# Variants of a nanobody modelled against a Bacillales flagellar protein

Target, a flagellar protein from Bacillales: MGELANCPVCDTLFVQTQFRSVCDKCFKEEEKQYEIVYAFLRKRENRKALLDEVVEGTGVSRDLILKFIRTGRIQLSNFPNLGYPCEKCGTSIRKDRLCENCSNDIQKQLHQVEQEAQISERNKRQSSPSASTFYSQSTKK

Starting binder, a nanobody (VHH): QLQLVESGGGLVQAGGSMRLSCAASRNIIFFTMGWHRQAPGKQRELVAKIFKDDTDYADSVKGRFTISRDNTKNTVYLQMNSLKVEDTAVYYCAAKQYGESRIYWGQGTQVTVSS

Predicted starting complex, target first:
């Protein structure tokens, strides 16, 4: 089952499904570009290429190469110097969604929110009867 | 990173011809290349674009302008024939790589068509 959508690449209307995220013309173009990238990477001299070197050597966009990595078409176990960006800061990583620094920052921020919630809860208990009565001013009576 | 440098603009008489060039700093085989123009006080508008063999033109220039490219020189061209005073504008080269949302722009070249 699919829905009509505009192709995110060329804006052509197409039927979007769980198996097709771009229109047929763009899908065929992506398959051609995948073949070029994989042919480049299977050469012995290119197996250790950095992402920027793959971009320069093939002309294929960084984002499309990253799509091939994300979808499992290019397996990072075979290509030691490839990676993908951390979802928060963009630094290159090879596993998970966030780099170590961004993961730690989110955990730290969650700790701070929890501490602030605990402080706010203690303050409400100390002043809650006065504050609650004050807010009742807008009701009749 | 992609840099685009336009050239070939200048002053031309109405009815004349001019060819603009846009040199790219790296290969452009998977880019949609385009020319846009902006007349004084107007919004920038698409004039022509090319991806591989597929071309598209604004109605106002069809039959008069031709976009082409030479991938070995990383260069795109706009041949402008039967020029009109209304074609007077700063012409910008633009590039968008397949699969990316970013558009790269040149600094522009002035085209002035005198009556």
């Amino acid at each position: 089952m699919g829905e009509l959508a505009n192709c995110p690449v060329c804006d052509t209307l197409f039927v979007q499904t769980q198996f097709r995220s771009v229109c047929d013309k763009c899908f065929k173009e992506e398959e051609k570009q995948y073949e070029i990238v994989y042919a480049f990477l299977r050469k012995r001299e290119n197996r250790k290429a950095l992402l920027d070197e793959v971009v320069e050597g093939t002309g294929v966009s960084r984002d499309l190469i990253l799509k091939f990595i994300r979808t499992g078409r290019i397996q990072l176990s075979n290509f030691p110097n490839l990676g993908y960006p951390c979802e928060k800061c963009g630094t290159s990583i090879r596993k998970d969604r966030l780099c170590e620094n961004c993961s730690n920052d989110i955990q730290k921020q969650l700790h701070q929110v929890e501490q602030e919630a605990q402080i706010s809860e203690r303050n409400k208990r100390q002043s809650s009867p006065s504050a609650s009565t004050f807010y009742s001013q807008s009701t009749k009576k | 990173q992609l840099q685009l440098v336009e050239s070939g603009g200048g002053l031309v008489q109405a009815g004349g011809s001019m060819r603009l060039s846009c040199a790219a700093s790296r290969n452009i085989i998977f880019f949609t290349m385009g020319w846009h123009r902006q007349a004084p006080g107007k919004q920038r508008e698409l004039v022509a674009k090319i991806f591989k063999d597929d071309t598209d033109y604004a109605d106002s220039v069809k039959g008069r302008f031709t976009i082409s490219r030479d991938n070995t020189k990383n260069t795109v061209y706009l041949q402008m024939n039967s020029l009109k005073v209304e074609d007077t504008a700063v012409y910008y080269c633009a590039a968008k790589q397949y699969g990316e949302s970013r558009i790269y722009w040149g600094q522009g070249t002035q085209v002035t068509v005198s009556s």

The site comprised helical target residues between Lys25 and Ile36, a stretch from Val55 to Leu64 that includes the Gly59–Ser61 loop, and the loop residue Val9. Numbering is sequential along each chain and follows no antibody scheme. All structures and effects on binding were computed, not measured.

In the starting binder, Phe30 of CDR1 lay against target Gln33, Ile36, Gly59 and Val60. In CDR2, Phe51 and Lys52 met target Glu29, and Asp54 paired with target Lys25. CDR3 placed Gln97, Tyr98 and Glu100 around target Ser61. Each variant was made from the best design so far, termed the baseline, and compared with it.

## 1. K52V+Y98F+I103T

With K52V+Y98F+I103T applied, predicted binding was enhanced, and this variant became the baseline. Binder Phe98 lost the tyrosine's hydrogen bonds to target Glu30 and the Cys26 backbone. It still packed against target Val9, Cys26, Glu29, Glu30 and Leu64, added Gln33, and kept its backbone hydrogen bond to Ser61. Binder Val52 gave up the salt bridge to target Glu29, and position 103 had no stable contact either way. These contacts did not explain the gain or single out an edit.

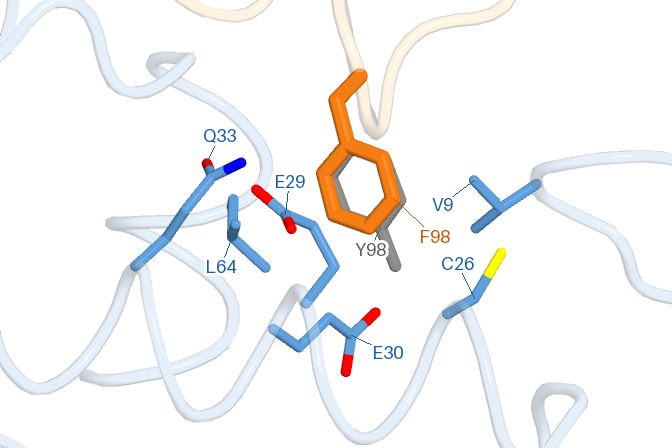
Y98F among target Val9, Cys26, Glu29, Glu30, Gln33 and Leu64, with the old side chain gray, the new one orange and target residues blue. In every panel, a dashed line is a polar contact in that particular model; some don't hold up in repeat predictions, and the text doesn't count them.

## 2. V52K

In this binder, V52K boosted predicted binding and was carried forward. Valine had made no lasting contact, whereas lysine restored the salt bridge to target Glu29, suggesting that a long, positive side chain suits this position. The earlier gain therefore probably came from Y98F, I103T or both.

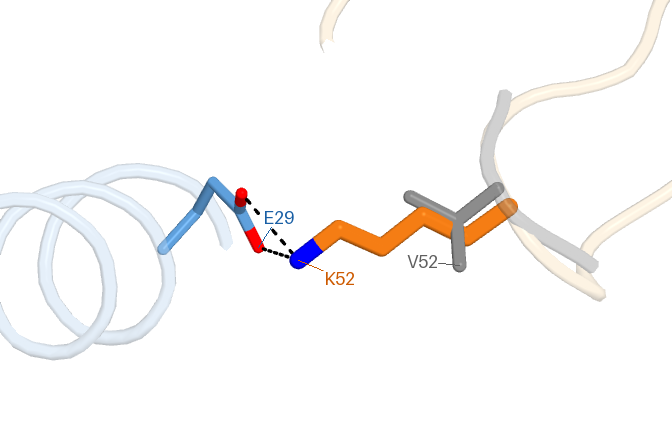
V52K beside target Glu29.

## 3. G99R

Against the baseline, G99R was computed to be far worse. Binder Gly99 had only grazed target Val9, Ser61 and Asp63. Arginine packed against target Val9 and Leu64 and formed a salt bridge with Glu30, but approached the like-charged Lys67. The pose shifted, and binder Phe98 lost its backbone hydrogen bond to target Ser61. The added bulk apparently cost more than the new contacts returned.

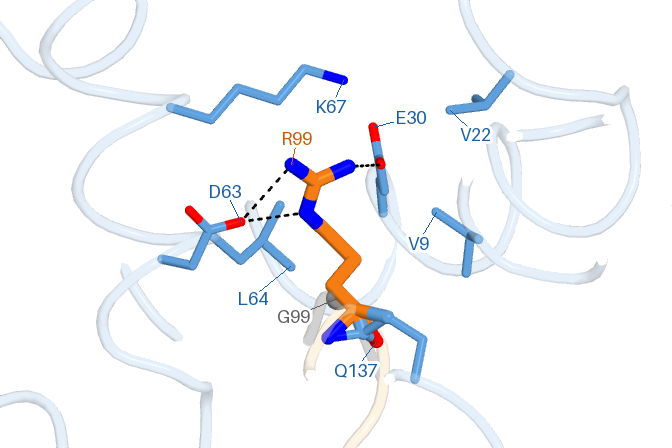
G99R with target Val9, Glu30, Asp63, Leu64 and Lys67.

## 4. K52P+F98Y+R102E

Introduced into the binder, K52P+F98Y+R102E lowered the predicted affinity. Binder Tyr98 regained its hydrogen bonds to target Glu30 and the Cys26 backbone, while proline reduced the salt bridge with target Glu29 to a glancing contact. Binder position 102 had no stable contact in either form. The lost charge pair plausibly contributed, although the edits were not separated.

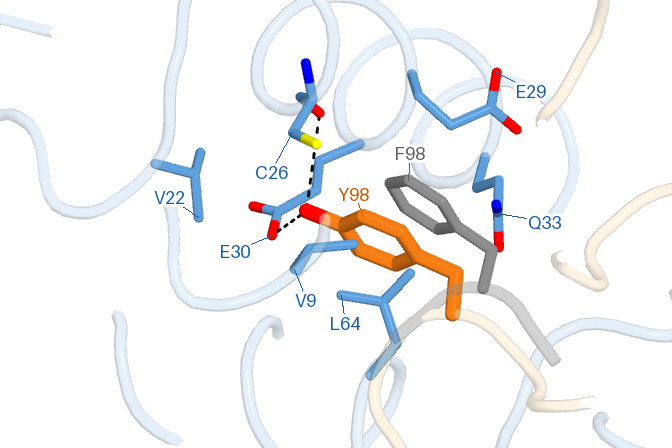
F98Y with target Val9, Cys26, Glu29, Glu30, Gln33 and Leu64.

## 5. K96L

With K96L applied, binding was predicted to be reduced. The lysine's marginal contact with target Val9 disappeared, as did the salt bridge between binder Asp54 and target Lys25. Binder Lys96 may thus have supported the interface indirectly, perhaps by helping to position the loops.

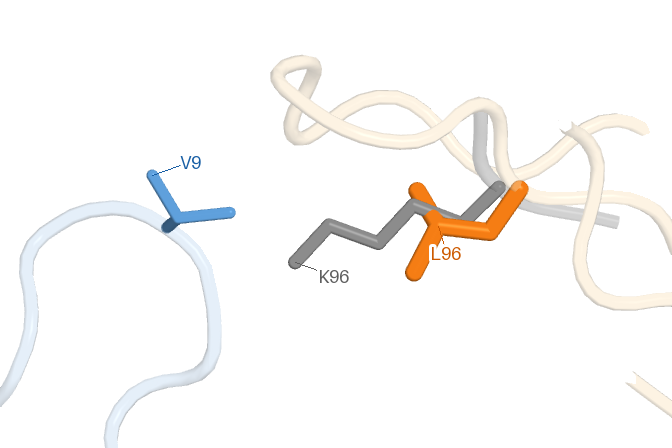
K96L near target Val9.

## 6. N27H

In this binder, N27H did not appreciably alter predicted binding and was not retained. Asparagine had brushed target Gly59, and histidine made no persistent contact. Binder Lys96 gained a hydrogen bond to the backbone of target Val9, without evident benefit.

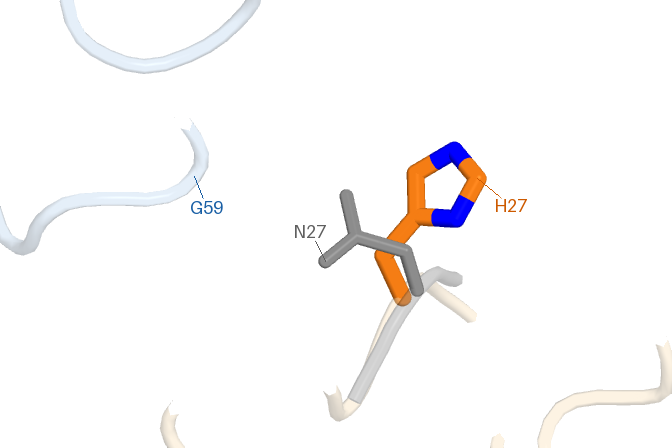
N27H near target Gly59.

## 7. E100M

Relative to the baseline, E100M was predicted to bind worse. Like glutamate, methionine packed against target Ser61 and Asp63, and it removed a negative charge close to Asp63. Relieving that repulsion might have been expected to help, so the contacts did not account for the loss.

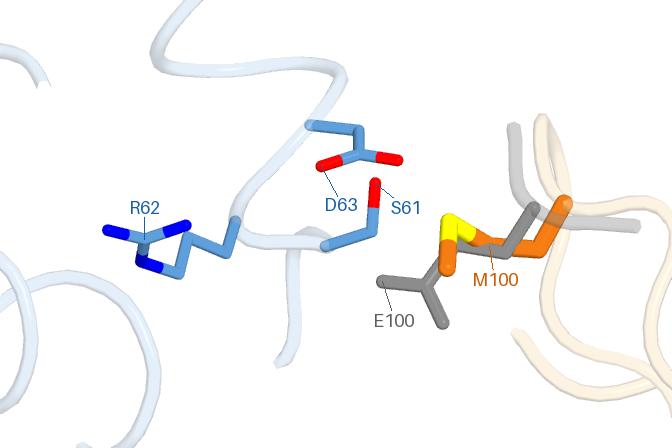
E100M with target Ser61, Arg62 and Asp63.

## 8. D54W+F98H+G99T

Introduced together, D54W+F98H+G99T severely compromised the predicted affinity. No reliable binding pose emerged, so new contacts could not be assigned. The edits removed the acidic partner of target Lys25, made the ring at binder position 98 smaller and more polar, and replaced glycine with a branched residue. Any of these could have contributed.

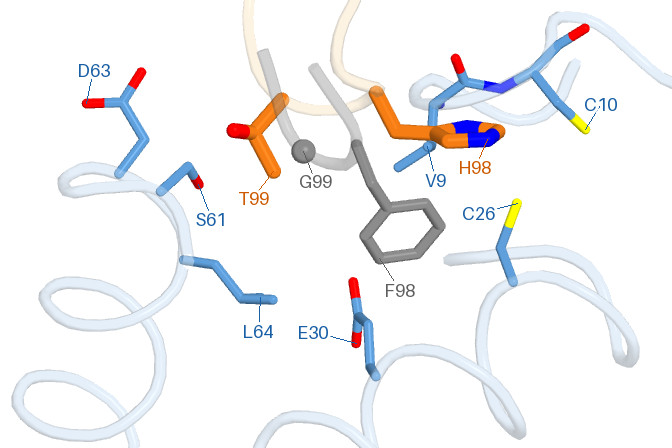
F98H+G99T laid onto the baseline pose, with target Val9, Cys26, Glu30, Ser61, Asp63 and Leu64.

## 9. F98M

With F98M applied, modelled binding was greatly reduced. Methionine touched the same target residues as phenylalanine (Val9, Cys26, Glu29, Glu30 and Leu64) and kept the backbone hydrogen bond to Ser61, leaving the drop unexplained by contacts alone. A flexible chain may fill this space less well than a flat, rigid ring.

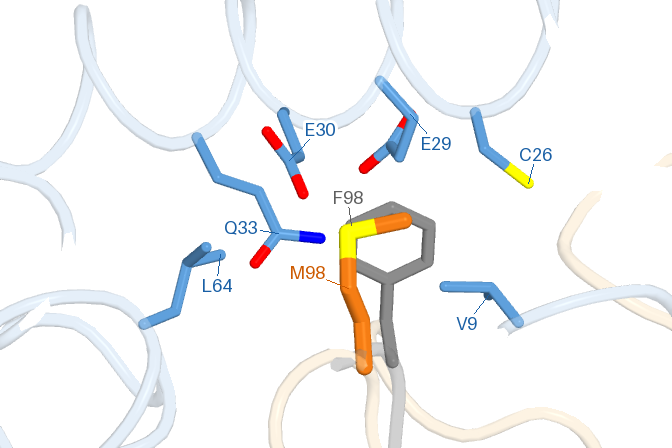
F98M among target Val9, Cys26, Glu29, Glu30, Gln33 and Leu64.

## 10. F51L

In this binder, F51L sharply reduced predicted binding. Binder Phe51 had rested on target Glu29, whereas the leucine variant could not be placed with confidence. Hydrophobicity alone seemed insufficient, possibly because a broad aromatic face better covers the glutamate's methylene groups.

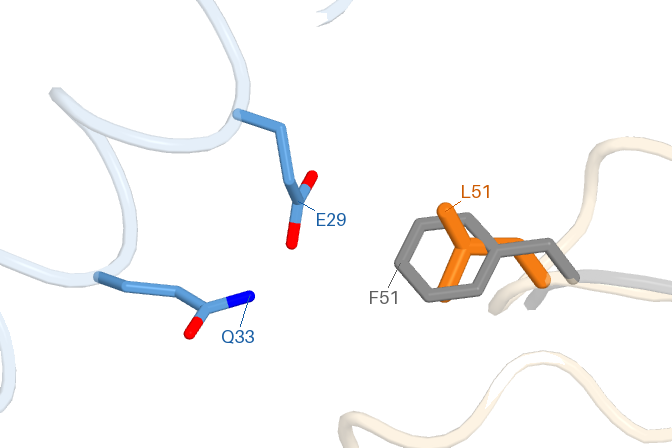
F51L with target Glu29 and Gln33.

## 11. Q97L

Compared with the baseline, Q97L was computed to be roughly equivalent and was not kept. Leucine stayed against target Ser61 but lost the glutamine's hydrogen bond to the backbone of target Gly59. That bond may have been worth little, or nonpolar packing may have offset its loss.

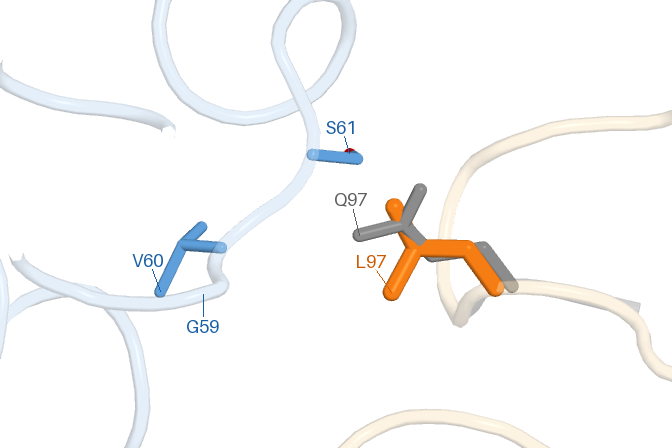
Q97L beside target Gly59, Val60 and Ser61.

## 12. N27D+F30L+E100R

Introduced into the binder, N27D+F30L+E100R gave a much lower predicted affinity, and the pose became uncertain. The edits removed the ring that had covered target Gln33, Ile36, Gly59 and Val60, and added an acid at a peripheral position. Arginine could in principle pair with target Asp63, but it did not rescue this combination.

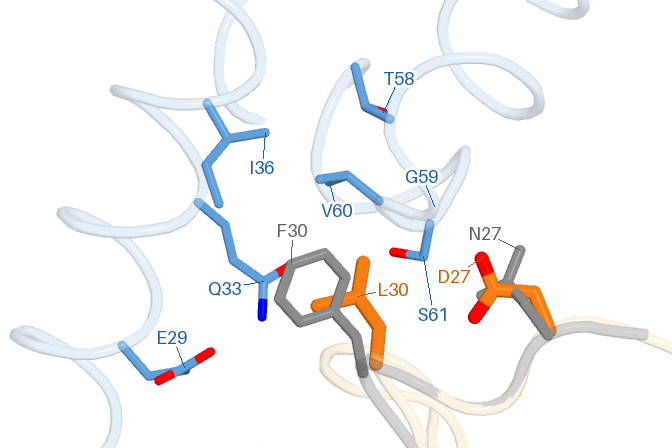
N27D+F30L laid onto the baseline pose, with target Gln33, Ile36, Thr58, Gly59 and Val60.

## 13. K52V+F98Y+G99D

With K52V+F98Y+G99D applied, predicted binding fell steeply, and no dependable pose was found. Binder Val52 and Tyr98 had each allowed a defined pose earlier, which cast suspicion on Asp99. It would add bulk and negative charge near target Glu30 and Asp63, although G99D was not tested alone.

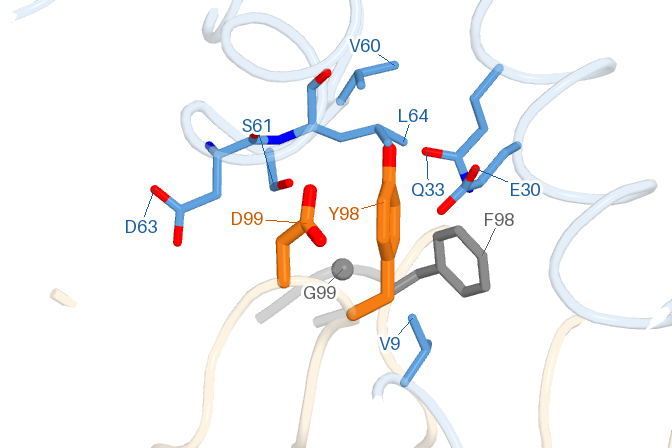
F98Y+G99D laid onto the baseline pose, with target Val9, Glu30, Ser61, Asp63 and Leu64.

## 14. E100Y

In this binder, E100Y greatly weakened computed binding. Tyrosine remained against target Asp63 but lost the glutamate's contact with target Ser61. The bulky ring probably fitted poorly here, and removing the negative charge again brought no net benefit.

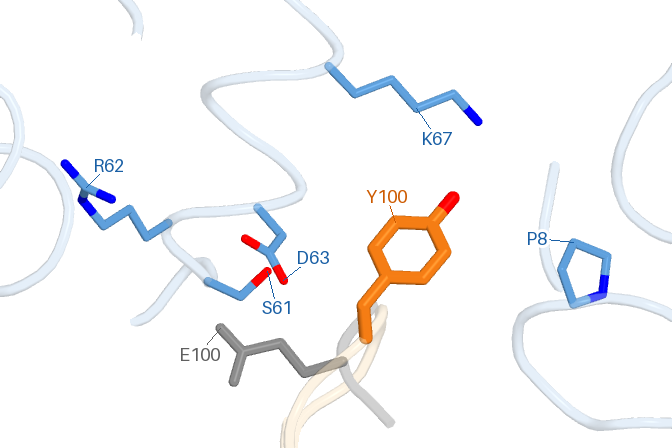
E100Y with target Pro8, Ser61, Arg62, Asp63 and Lys67.

## 15. D54T+Q97N+F98K

Against the baseline, D54T+Q97N+F98K was predicted to be far worse, with no trustworthy pose. The edits removed the charge paired with target Lys25, shortened the amide side chain that had reached target Gly59, and replaced a well-packed ring with lysine. Their individual costs could not be resolved.

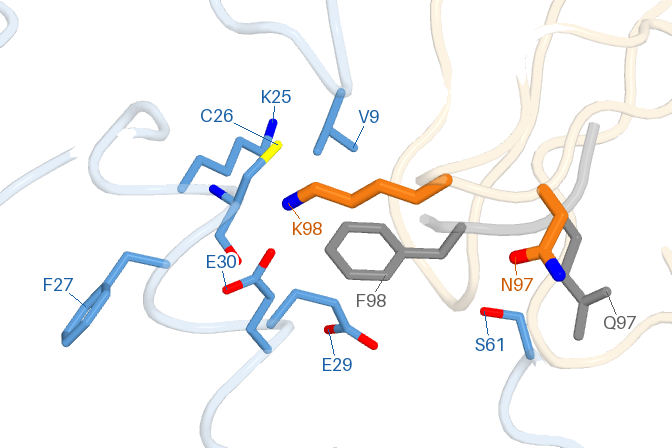
Q97N+F98K laid onto the baseline pose, with target Val9, Lys25, Cys26, Glu29, Glu30 and Ser61.

## 16. D54Y

Introduced alone, D54Y severely compromised the modelled affinity. Aspartate had formed a salt bridge with target Lys25, and the tyrosine variant had no well-defined placement. The lost charge, the added bulk or both could have been responsible.

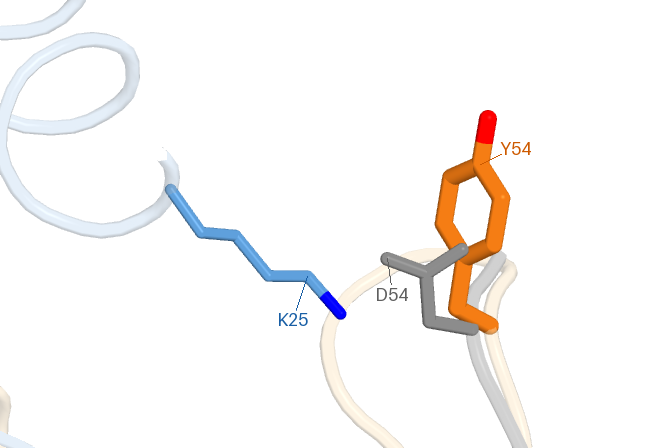
D54Y laid onto the baseline pose, beside target Lys25.

## 17. Q97H

With Q97H applied, predicted binding was greatly enhanced, and the variant became the baseline. Histidine kept the packing against target Ser61 and hydrogen-bonded to the backbones of both Gly59 and Ser61, where glutamine had bonded only to Gly59. Binder Glu100 also gained a hydrogen bond to the backbone of target Asp63. The rigid imidazole, able to donate and accept hydrogen bonds, may have seated CDR3 more precisely on this loop.

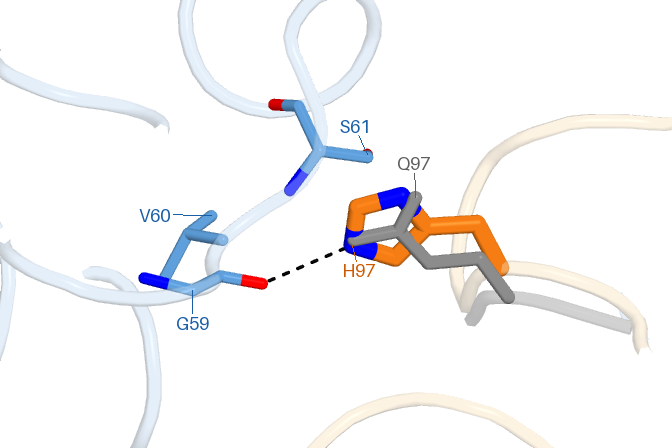
Q97H beside target Gly59, Val60 and Ser61.

## 18. D56N+H97Q+T103I

In this binder, D56N+H97Q+T103I strongly reduced predicted binding. Glutamine retained the hydrogen bond to target Gly59 but lost the one to the Ser61 backbone. Binder positions 56 and 103 had no stable contacts before or after. Given variant 17, H97Q was the likeliest cause, although indirect effects of the other edits remained possible.

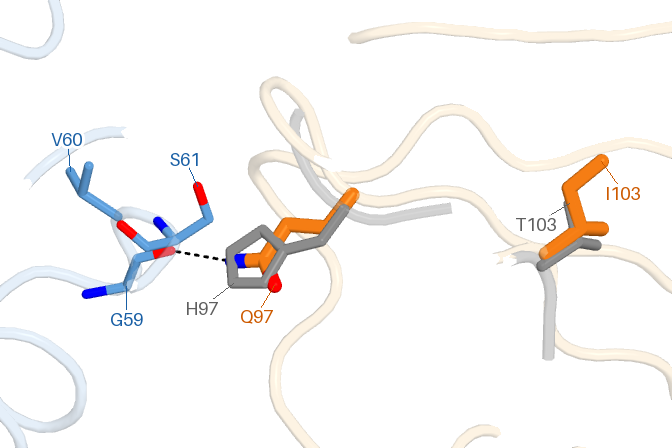
H97Q+T103I with target Gly59, Val60 and Ser61.

## Final design and preferences of the target

The best design was variant 17: QLQLVESGGGLVQAGGSMRLSCAASRNIIFFTMGWHRQAPGKQRELVAKIFKDDTDYADSVKGRFTISRDNTKNTVYLQMNSLKVEDTAVYYCAAKHFGESRTYWGQGTQVTVSS

It differed from the start by Q97H+Y98F+I103T, was predicted to bind far better, and had a confidently modelled interface.

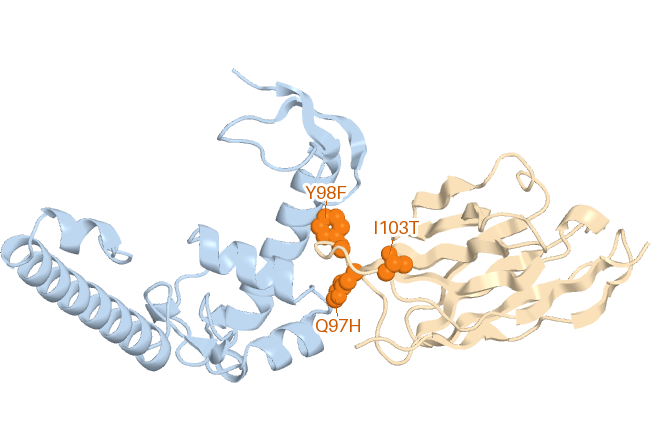
The final complex, with the target pale blue, the binder pale orange and side chains that differ from the start as orange spheres.

In CDR3, the predictions favored histidine at position 97, bonded to the backbone of the target's Gly59–Ser61 loop, and phenylalanine at 98, packed among target Val9, Cys26, Glu29, Glu30, Gln33 and Leu64. Phenylalanine clearly outperformed methionine, but its advantage over tyrosine was never isolated, nor was the effect of binder Thr103. Glycine was preferred at binder position 99, and glutamate at 100 despite the nearby target Asp63.

In CDR2, the predictions favored an aromatic ring at 51 and complementary charges, with Lys52 facing target Glu29 and Asp54 facing target Lys25. Binder Phe30 supplied further packing, although it was replaced only in combination. Binder Lys96 appeared worth keeping despite its minimal contact.

The predictions disfavored bulk or charge at binder position 99, nonaromatic replacements at 51 or 98, methionine or tyrosine at 100, and loss of either salt bridge.